# Mutating a nanobody against the activator of osmoprotectant transporter ProP

The target was the activator of osmoprotectant transporter ProP. Its modelled binding site combined several helices with neighbouring loops, including a stretch rich in alanine and proline.

Target sequence: MKSMNTSTTTQPEAVEPATAAAAPTAAPTPRALLKQLQTQFPAFRDFLPLSIGIDKQLLAVMPELDRKTMRTALGIHTGSLRYLKVMEKAKVRHNLDGTPGAEVTDTHRAHATEVLKERYKKEAERKKAERDAKAAEEAARVRADKLNQLAAKFSRKG

Starting nanobody sequence: EVQLVESGGGLVQPGGSLRLSCAASGFNFRSSVMSWVRQAPGKGLEWIGRIITEEYKTYNPSLESLVTISRDNSKNTLYLQMNSLRAEDTATYYCARGKLKIHSGTAYFGMDVWGQGTTVTVSS

The predicted pose of the binder on its target:
Amino acid sequence: MKSMNTSTTTQPEAVEPATAAAAPTAAPTPRALLKQLQTQFPAFRDFLPLSIGIDKQLLAVMPELDRKTMRTALGIHTGSLRYLKVMEKAKVRHNLDGTPGAEVTDTHRAHATEVLKERYKKEAERKKAERDAKAAEEAARVRADKLNQLAAKFSRKG
Amino acid sequence: EVQLVESGGGLVQPGGSLRLSCAASGFNFRSSVMSWVRQAPGKGLEWIGRIITEEYKTYNPSLESLVTISRDNSKNTLYLQMNSLRAEDTATYYCARGKLKIHSGTAYFGMDVWGQGTTVTVSS
């Protein structure tokens, strides 16, 4: 296989050997890995609906990836609000380079809608519980102060 | 315009070390996969390795003990550190920008932009 030696020629003739050795690397956290994927790959950078086999594509070009870390990073990405909103209206999944692939099924779109609804509901419940807890704490503080004032008043003796 | 310019080549004695640089311009270097390739006189191209990020590097197995690829995204510069050089490492060294390709659900990197090369001669 032969490639051109000048920067003015764009003929894509050189390809990496199939048996390339992976260098030892420190395993990043899942969030650090996700940020790297979003930097390097159009499918992640643009929050495109992902190919079902996106993990196979990642492993083909990054054979050194820890599979558990990758699965966690993918879960963070696909569970994000931005991704779920995209999936609600998605029609086509995309390969790692951003080119189109298989269709998104009605089931997957409906699932995204359901997940979004549940997240908004849980967020509203959490905020209400937080407000109620703060109000109860304040009421208890006020009650304790009143009891202390009464105790001090009745404990005084000439 | 997209450009890659290698530098740092020259004459080095056997057992020596050398660091090559590749200055990139005209594209988003940070988001690009970069590779090094060499060509010994009268020989074909030999892939040295690629870097996606500092955490994700891949090397030709026959060269991995001799070389380290690194990048400085703030300077748009790719590096090749070579150690324990031998006469057989005499070659023109090129940097190249990787191009992600999808074929039958499989992904791999080709190389779409090349520098002019820098020559390394290992000789007494």

Residues are numbered sequentially along each chain, not by an antibody convention. In the starting model, the binder's CDR1 loop met target T39 and Q40, CDR2 reached from target E16 across to L65, and CDR3 lay against target F41, Q57, V61 and N95 to D97. Each trial mutated the best binder so far, called the working design. All structures and binding effects were computed, and would need experiments to confirm them.

## Trial 1: V33A

Predicted binding by the V33A variant fell far behind that of the working design. In CDR1, V33 had only grazed target Q40, yet alanine left the binder without a reliable pose. So slight a contact did not explain the loss, although the smaller side chain may have supported the binding loops less well. Valine was retained.

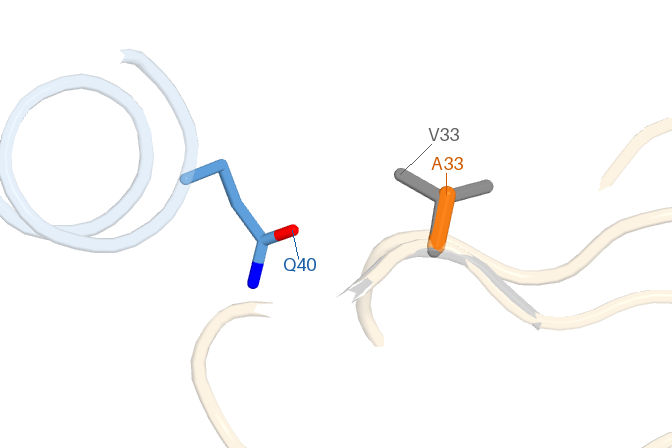
V33A is overlaid on the earlier pose near target Q40, with the old side chain gray, the new one orange and the target blue. In every panel, a dashed line is a polar contact in that particular model; the discussion ignores those that don't recur across predictions.

## Trial 2: E55G

For E55G, the computed outcome was a binder on par with the working design. This CDR2 glutamate had hydrogen-bonded to target Q36 and, through its backbone, to target T25. Glycine merely brushed T25, and binder S31 lost its packing on target T39. These contacts appeared dispensable here, but the mutation was not kept.

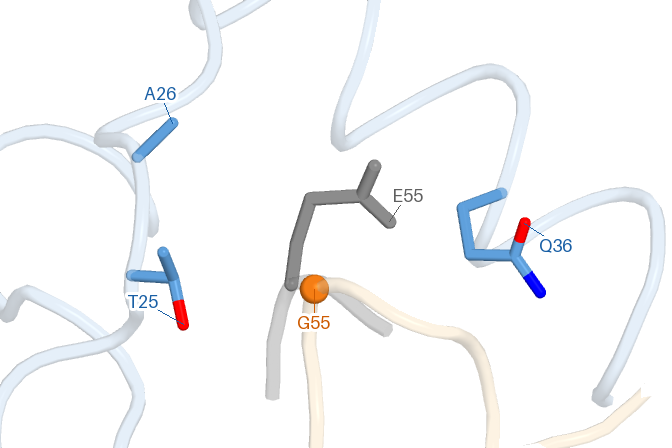
E55G is shown with target T25, A26 and Q36.

## Trial 3: I102K

Consider I102K, which was predicted to hurt binding severely. In CDR3, I102 had packed against target N95 and D97. A lysine might have paired with that aspartate, but the variant could not be placed with confidence. The surface seemed to suit a branched hydrophobic group better than a flexible, charged one, and isoleucine stayed.

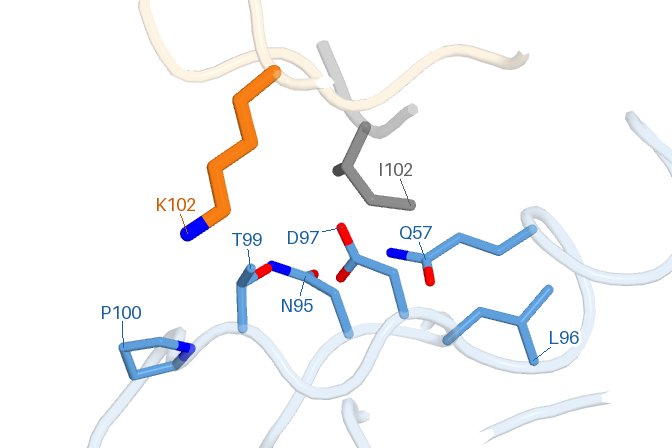
I102K is overlaid on the earlier pose near target Q57, N95, L96 and D97.

## Trial 4: S32V

According to the model, S32V probably left the binder holding the target less tightly. The CDR1 serine had made only glancing contact with target Q40, and valine gave no dependable pose. Branching may have disturbed the loop, though the contacts offered no clear cause. The mutation was dropped.

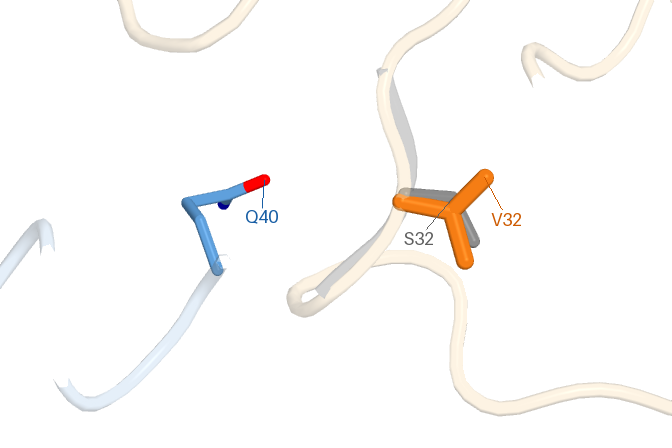
S32V is shown beside target Q40.

## Trial 5: V113T

Modelled binding by the V113T variant resembled that of the working design. At the end of CDR3, valine had skimmed target S7. Threonine, similar in shape but polar, made no persistent contact, while binder F109 gained packing on target E16. The position appeared peripheral, and valine remained.

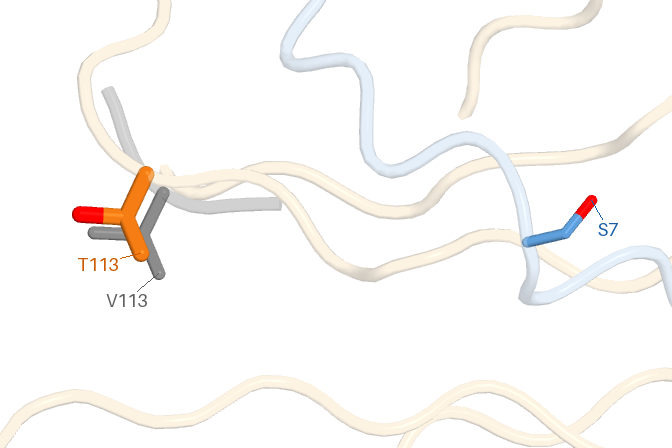
V113T is shown beside target S7.

## Trial 6: T58R

For T58R, the predicted outcome was a tighter binder than the working design. The CDR2 threonine had packed only on target A20. Arginine reached target E16, P63 and E64 as well, forming a salt bridge with E16 and a hydrogen bond to the A20 backbone. Its length and positive charge plausibly suited this gap between acidic residues.

Elsewhere, binder R50 gained a salt bridge to target E64, and binder V37 and M111 settled against target A14, while binder E55 lost its bond to target Q36. T58R was carried forward.

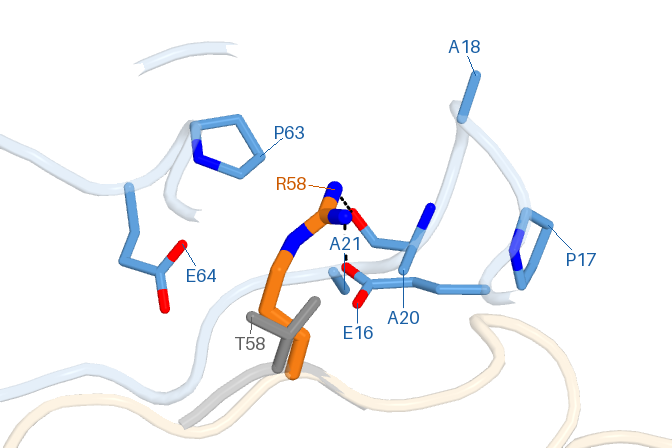
T58R is shown with target E16, A20, P63 and E64.

## Trial 7: Y56L and R58N

Next came Y56L with R58N, a pair predicted to harm binding greatly. Binder Y56 had lain against target P28, L33, M62, E64 and L65, and R58 had supplied a salt bridge to target E16. With both CDR2 side chains shortened, no trustworthy pose emerged. This trial could not divide the loss between them, and neither was kept.

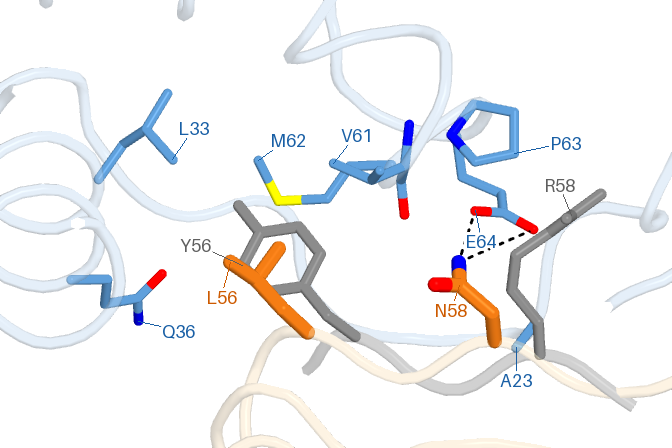
Y56L and R58N are shown with target L33, M62, P63 and E64.

## Trial 8: Y56I

In the model, Y56I probably loosened the binder's hold. Isoleucine still packed on target M62 and E64 but no longer on P28, L33 or L65, apparently lacking tyrosine's reach. Binder K57 and Y59 also lost their backbone hydrogen bonds with target A23 and A21, and binder W47 came away from target A20. Tyrosine was retained.

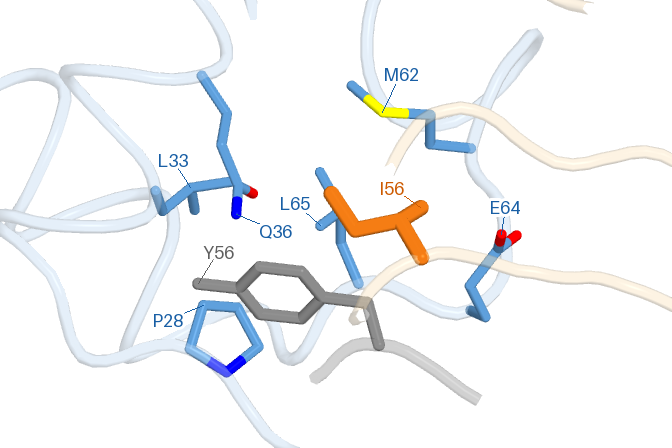
Y56I is shown with target P28, L33, M62, E64 and L65.

## Trial 9: I102M and A107P

With I102M and A107P, computed binding trailed far behind that of the working design. In CDR3, I102 had rested on target N95 and D97, and A107 on target Q57. The variant had no reliable placement. Methionine's flexibility or proline's constraint on the backbone could have unsettled the loop, but their effects were not separated. Both were discarded.

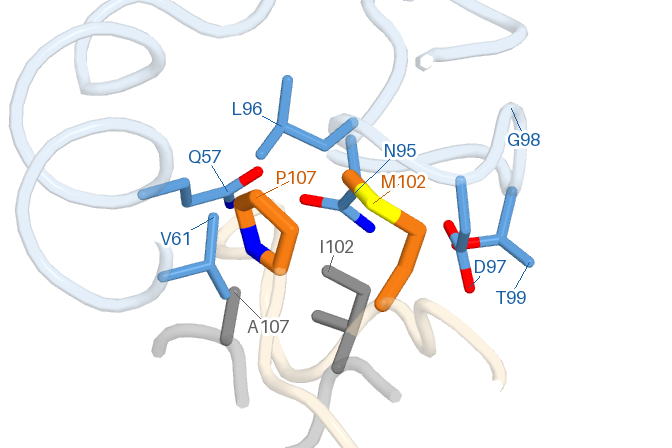
I102M and A107P are overlaid on the earlier pose near target Q57, V61, N95 and D97.

## Trial 10: V33Q

For V33Q, the modelled result was a binder likely tighter than the working design. Like valine, glutamine only grazed target Q40, so its own contacts did not explain the gain. Nearby, binder S31 gained a hydrogen bond to the target T39 backbone, and binder E55 regained its bond to target Q36 while losing that to T25. The benefit may have come from a small adjustment of the loops. V33Q joined T58R in the working design.

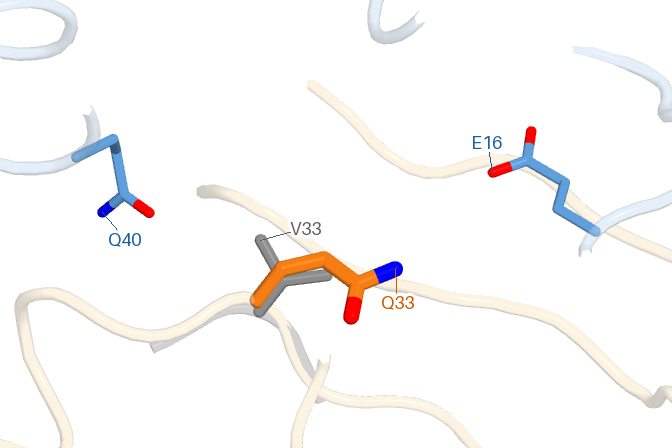
V33Q is shown with target E16 and Q40.

## Trial 11: K101N

Consider K101N, which was expected to weaken binding sharply. The CDR3 lysine had formed a salt bridge with target E13, whereas the shorter, neutral asparagine found no lasting partner. The pose shifted, and binder S31, R50 and K57 lost interactions with target T39, E64 and A23, respectively. The charge pair may therefore have helped orient the whole binder. Lysine stayed.

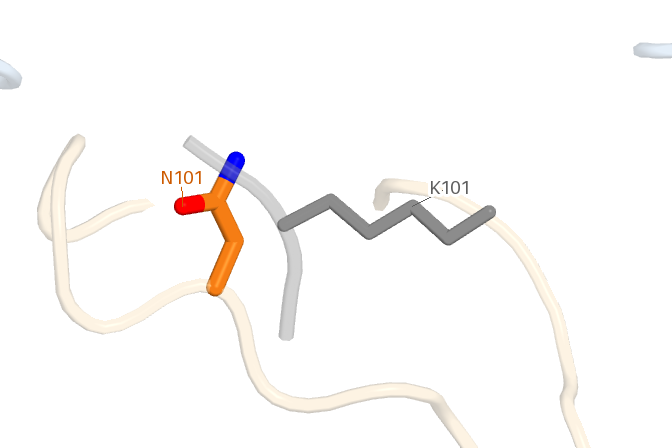
K101N is shown with the old binder overlaid on the new pose and no target residue close enough to draw.

## Trial 12: Y56I and L100F

Together, Y56I and L100F left the binder with a much weaker predicted grip. Of tyrosine's broad patch, I56 kept only target M62. In CDR3, F100 packed on target F41, L96 and D97, as leucine had. Binder I102 gained contact with target Q57, but binder R50 lost its salt bridge to target E64. Y56I had been unfavorable alone, though in an earlier design, so the share due to L100F remained uncertain. Neither was adopted.

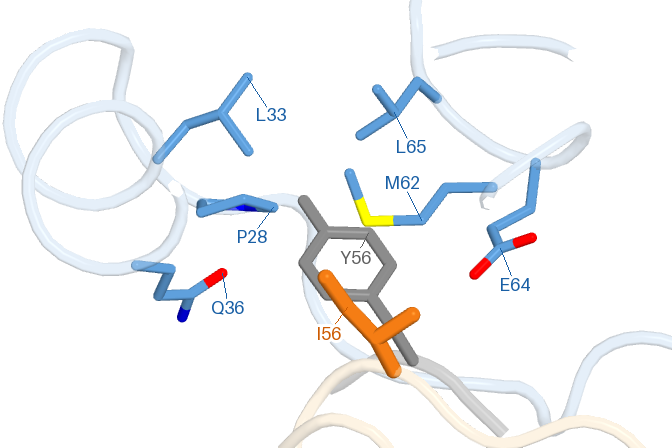
Y56I is shown among target P28, L33, Q36, M62, E64 and L65.

## Trial 13: R58F

Predicted binding by the R58F variant fell short of that of the working design. Phenylalanine packed on target A22, M62 and P63 but could not reproduce arginine's salt bridge to target E16 or its hydrogen bond to A20. Binder R50 and Y56 lost interactions with target E64, as did binder K57 with target A23. New hydrogen bonds from binder Q33 to target Q40 did not make up the difference. Bulk alone seemed insufficient, and arginine remained.

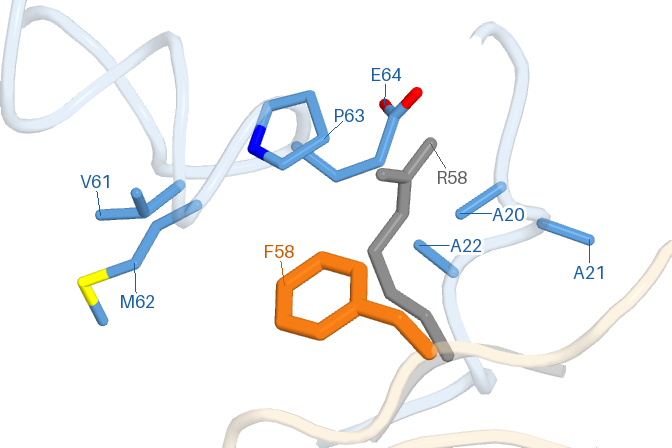
R58F is shown with target A20, A22, M62, P63 and E64.

## Trial 14: S31G and L100E

For S31G with L100E, the computed outcome was a far looser binder, without a dependable pose. Binder S31 had hydrogen-bonded to the target T39 backbone, and L100 had packed on target F41, L96 and D97. Glycine removed a hydroxyl, while glutamate brought negative charge to a hydrophobic patch beside an aspartate. Either could have been costly, and both were dropped.

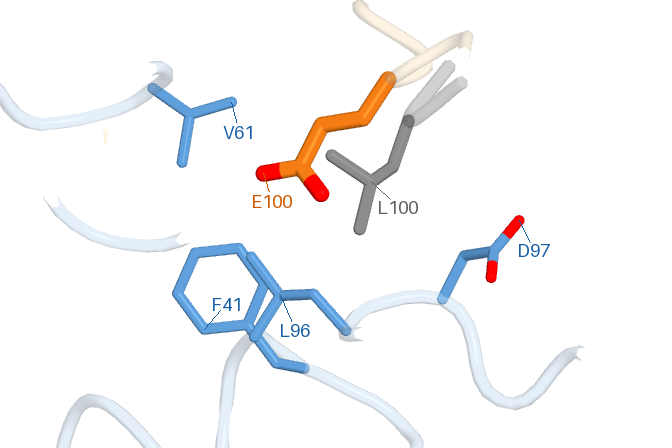
L100E is overlaid on the earlier pose near target F41, V61, L96 and D97.

## Trial 15: Y56M and Y59R

Next came Y56M with Y59R, which left predicted binding about the same. Methionine kept tyrosine's packing on target P28, M62, E64 and L65, missing only L33, perhaps because its unbranched chain could extend across the patch. Binder R59 preserved both the packing on target A23 and the backbone pairing with A21, a bond that does not involve the side chain. Binder E55 recovered its backbone bond to target T25. The pair was not carried forward.

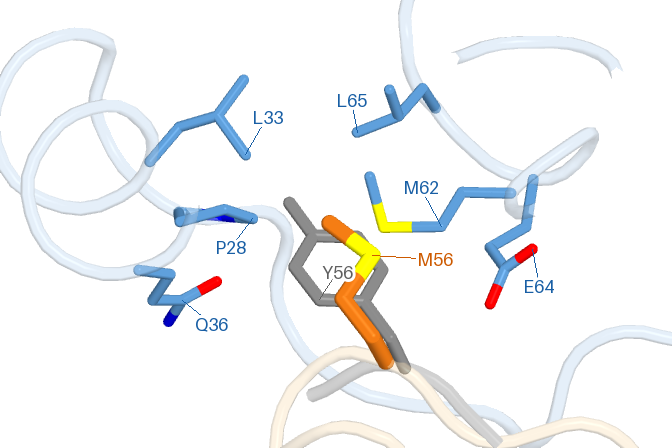
Y56M is shown with target P28, L33, M62, E64 and L65.

## Trial 16: R58N

By the model's estimate, R58N alone probably weakened binding. Asparagine only brushed target A20 to A22, V61, P63 and E64, and the salt bridge to target E16 disappeared. Binder R50 lost its bridge to target E64, and K57 its packing on target A23, although binder Q33 bonded to target Q40 and W114 met target M4. Polarity without length or charge seemed inadequate, so arginine was kept.

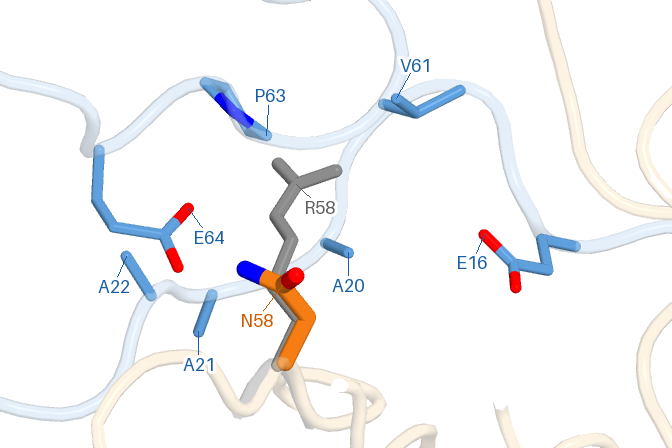
R58N is shown with target E16, A20, P63 and E64.

## Trial 17: F109L and M111L

With F109L and M111L, predicted binding surpassed that of the working design. Both CDR3 positions nevertheless lost contact: F109 had packed on target V61, whereas L109 had no steady partner, and packing on target A14 by M111 dwindled to a graze by L111. Meanwhile, binder Q33 gained hydrogen bonds to the backbone and side chain of target Q40, and binder W47 packed on target A14. The leucines may have let the binder seat better, though neither could be credited alone. Both entered the working design.

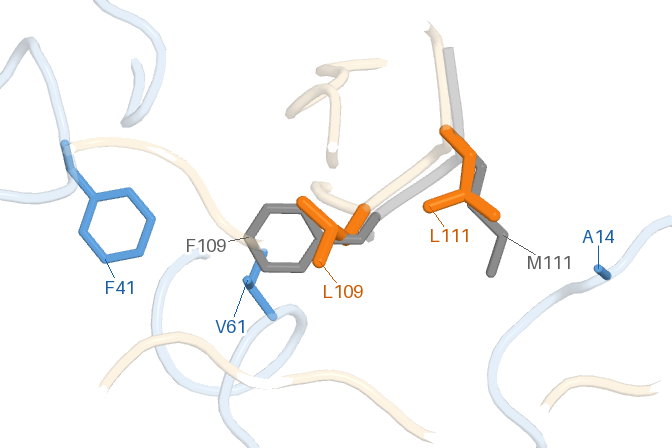
F109L and M111L are shown with target A14, F41 and V61.

## Trial 18: R30S and R58D

For R30S with R58D, the modelled result was a far weaker binder that could not be placed reliably. In CDR1, R30 had packed on target T39 and bonded through its backbone to target Q40, while binder R58 had paired with target E16. Aspartate would plausibly be repelled by target E16 and E64, but shortening residue 30 may also have mattered. The pair was rejected.

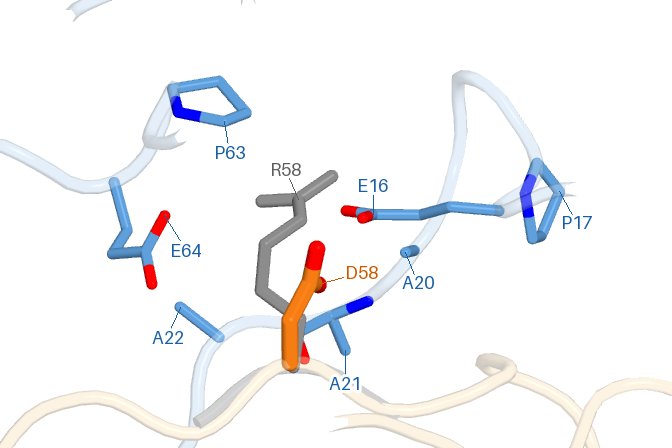
R58D is overlaid on the earlier pose near target E16, A20, P63 and E64.

## The final design

The best design came from trial 17 and carried V33Q, T58R, F109L and M111L. It was predicted to bind far better than the starting nanobody, and its interface was modelled with confidence.

Final nanobody sequence: EVQLVESGGGLVQPGGSLRLSCAASGFNFRSSQMSWVRQAPGKGLEWIGRIITEEYKRYNPSLESLVTISRDNSKNTLYLQMNSLRAEDTATYYCARGKLKIHSGTAYLGLDVWGQGTTVTVSS

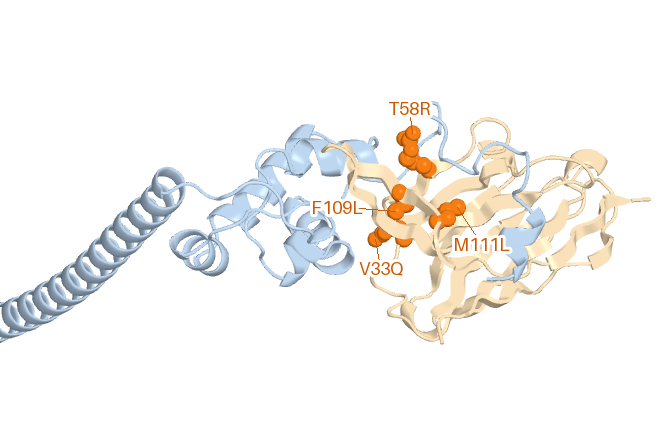
The final complex is shown with the target pale blue, the binder pale orange and the side chains that differ from the start as orange spheres.

## What the predictions favored

CDR2 carried much of the interface. At binder position 58, the predictions favored a long, positive side chain, with R58 and R50 together engaging target E16 and E64. Position 56 appeared to need reach across the largely hydrophobic patch of target P28, L33, M62 and L65. Tyrosine provided it, and methionine was tolerated alongside Y59R. Binder positions 57 and 59 paired with the target backbone, while E55 could be replaced by glycine with little change.

In CDR1, the predictions favored glutamine at 33, facing target Q40, and serine over valine at 32. In CDR3, they favored lysine at 101 and hydrophobic packing by L100 and I102 near target F41 and N95 to D97. The leucine pair at 109 and 111 was preferred despite making less direct contact.

The single mutations to avoid were V33A, S32V, Y56I, R58F, R58N, K101N and I102K. Acidic residues at binder positions 58 or 100 and proline at 107 also looked unfavorable, although each was tested only alongside another mutation.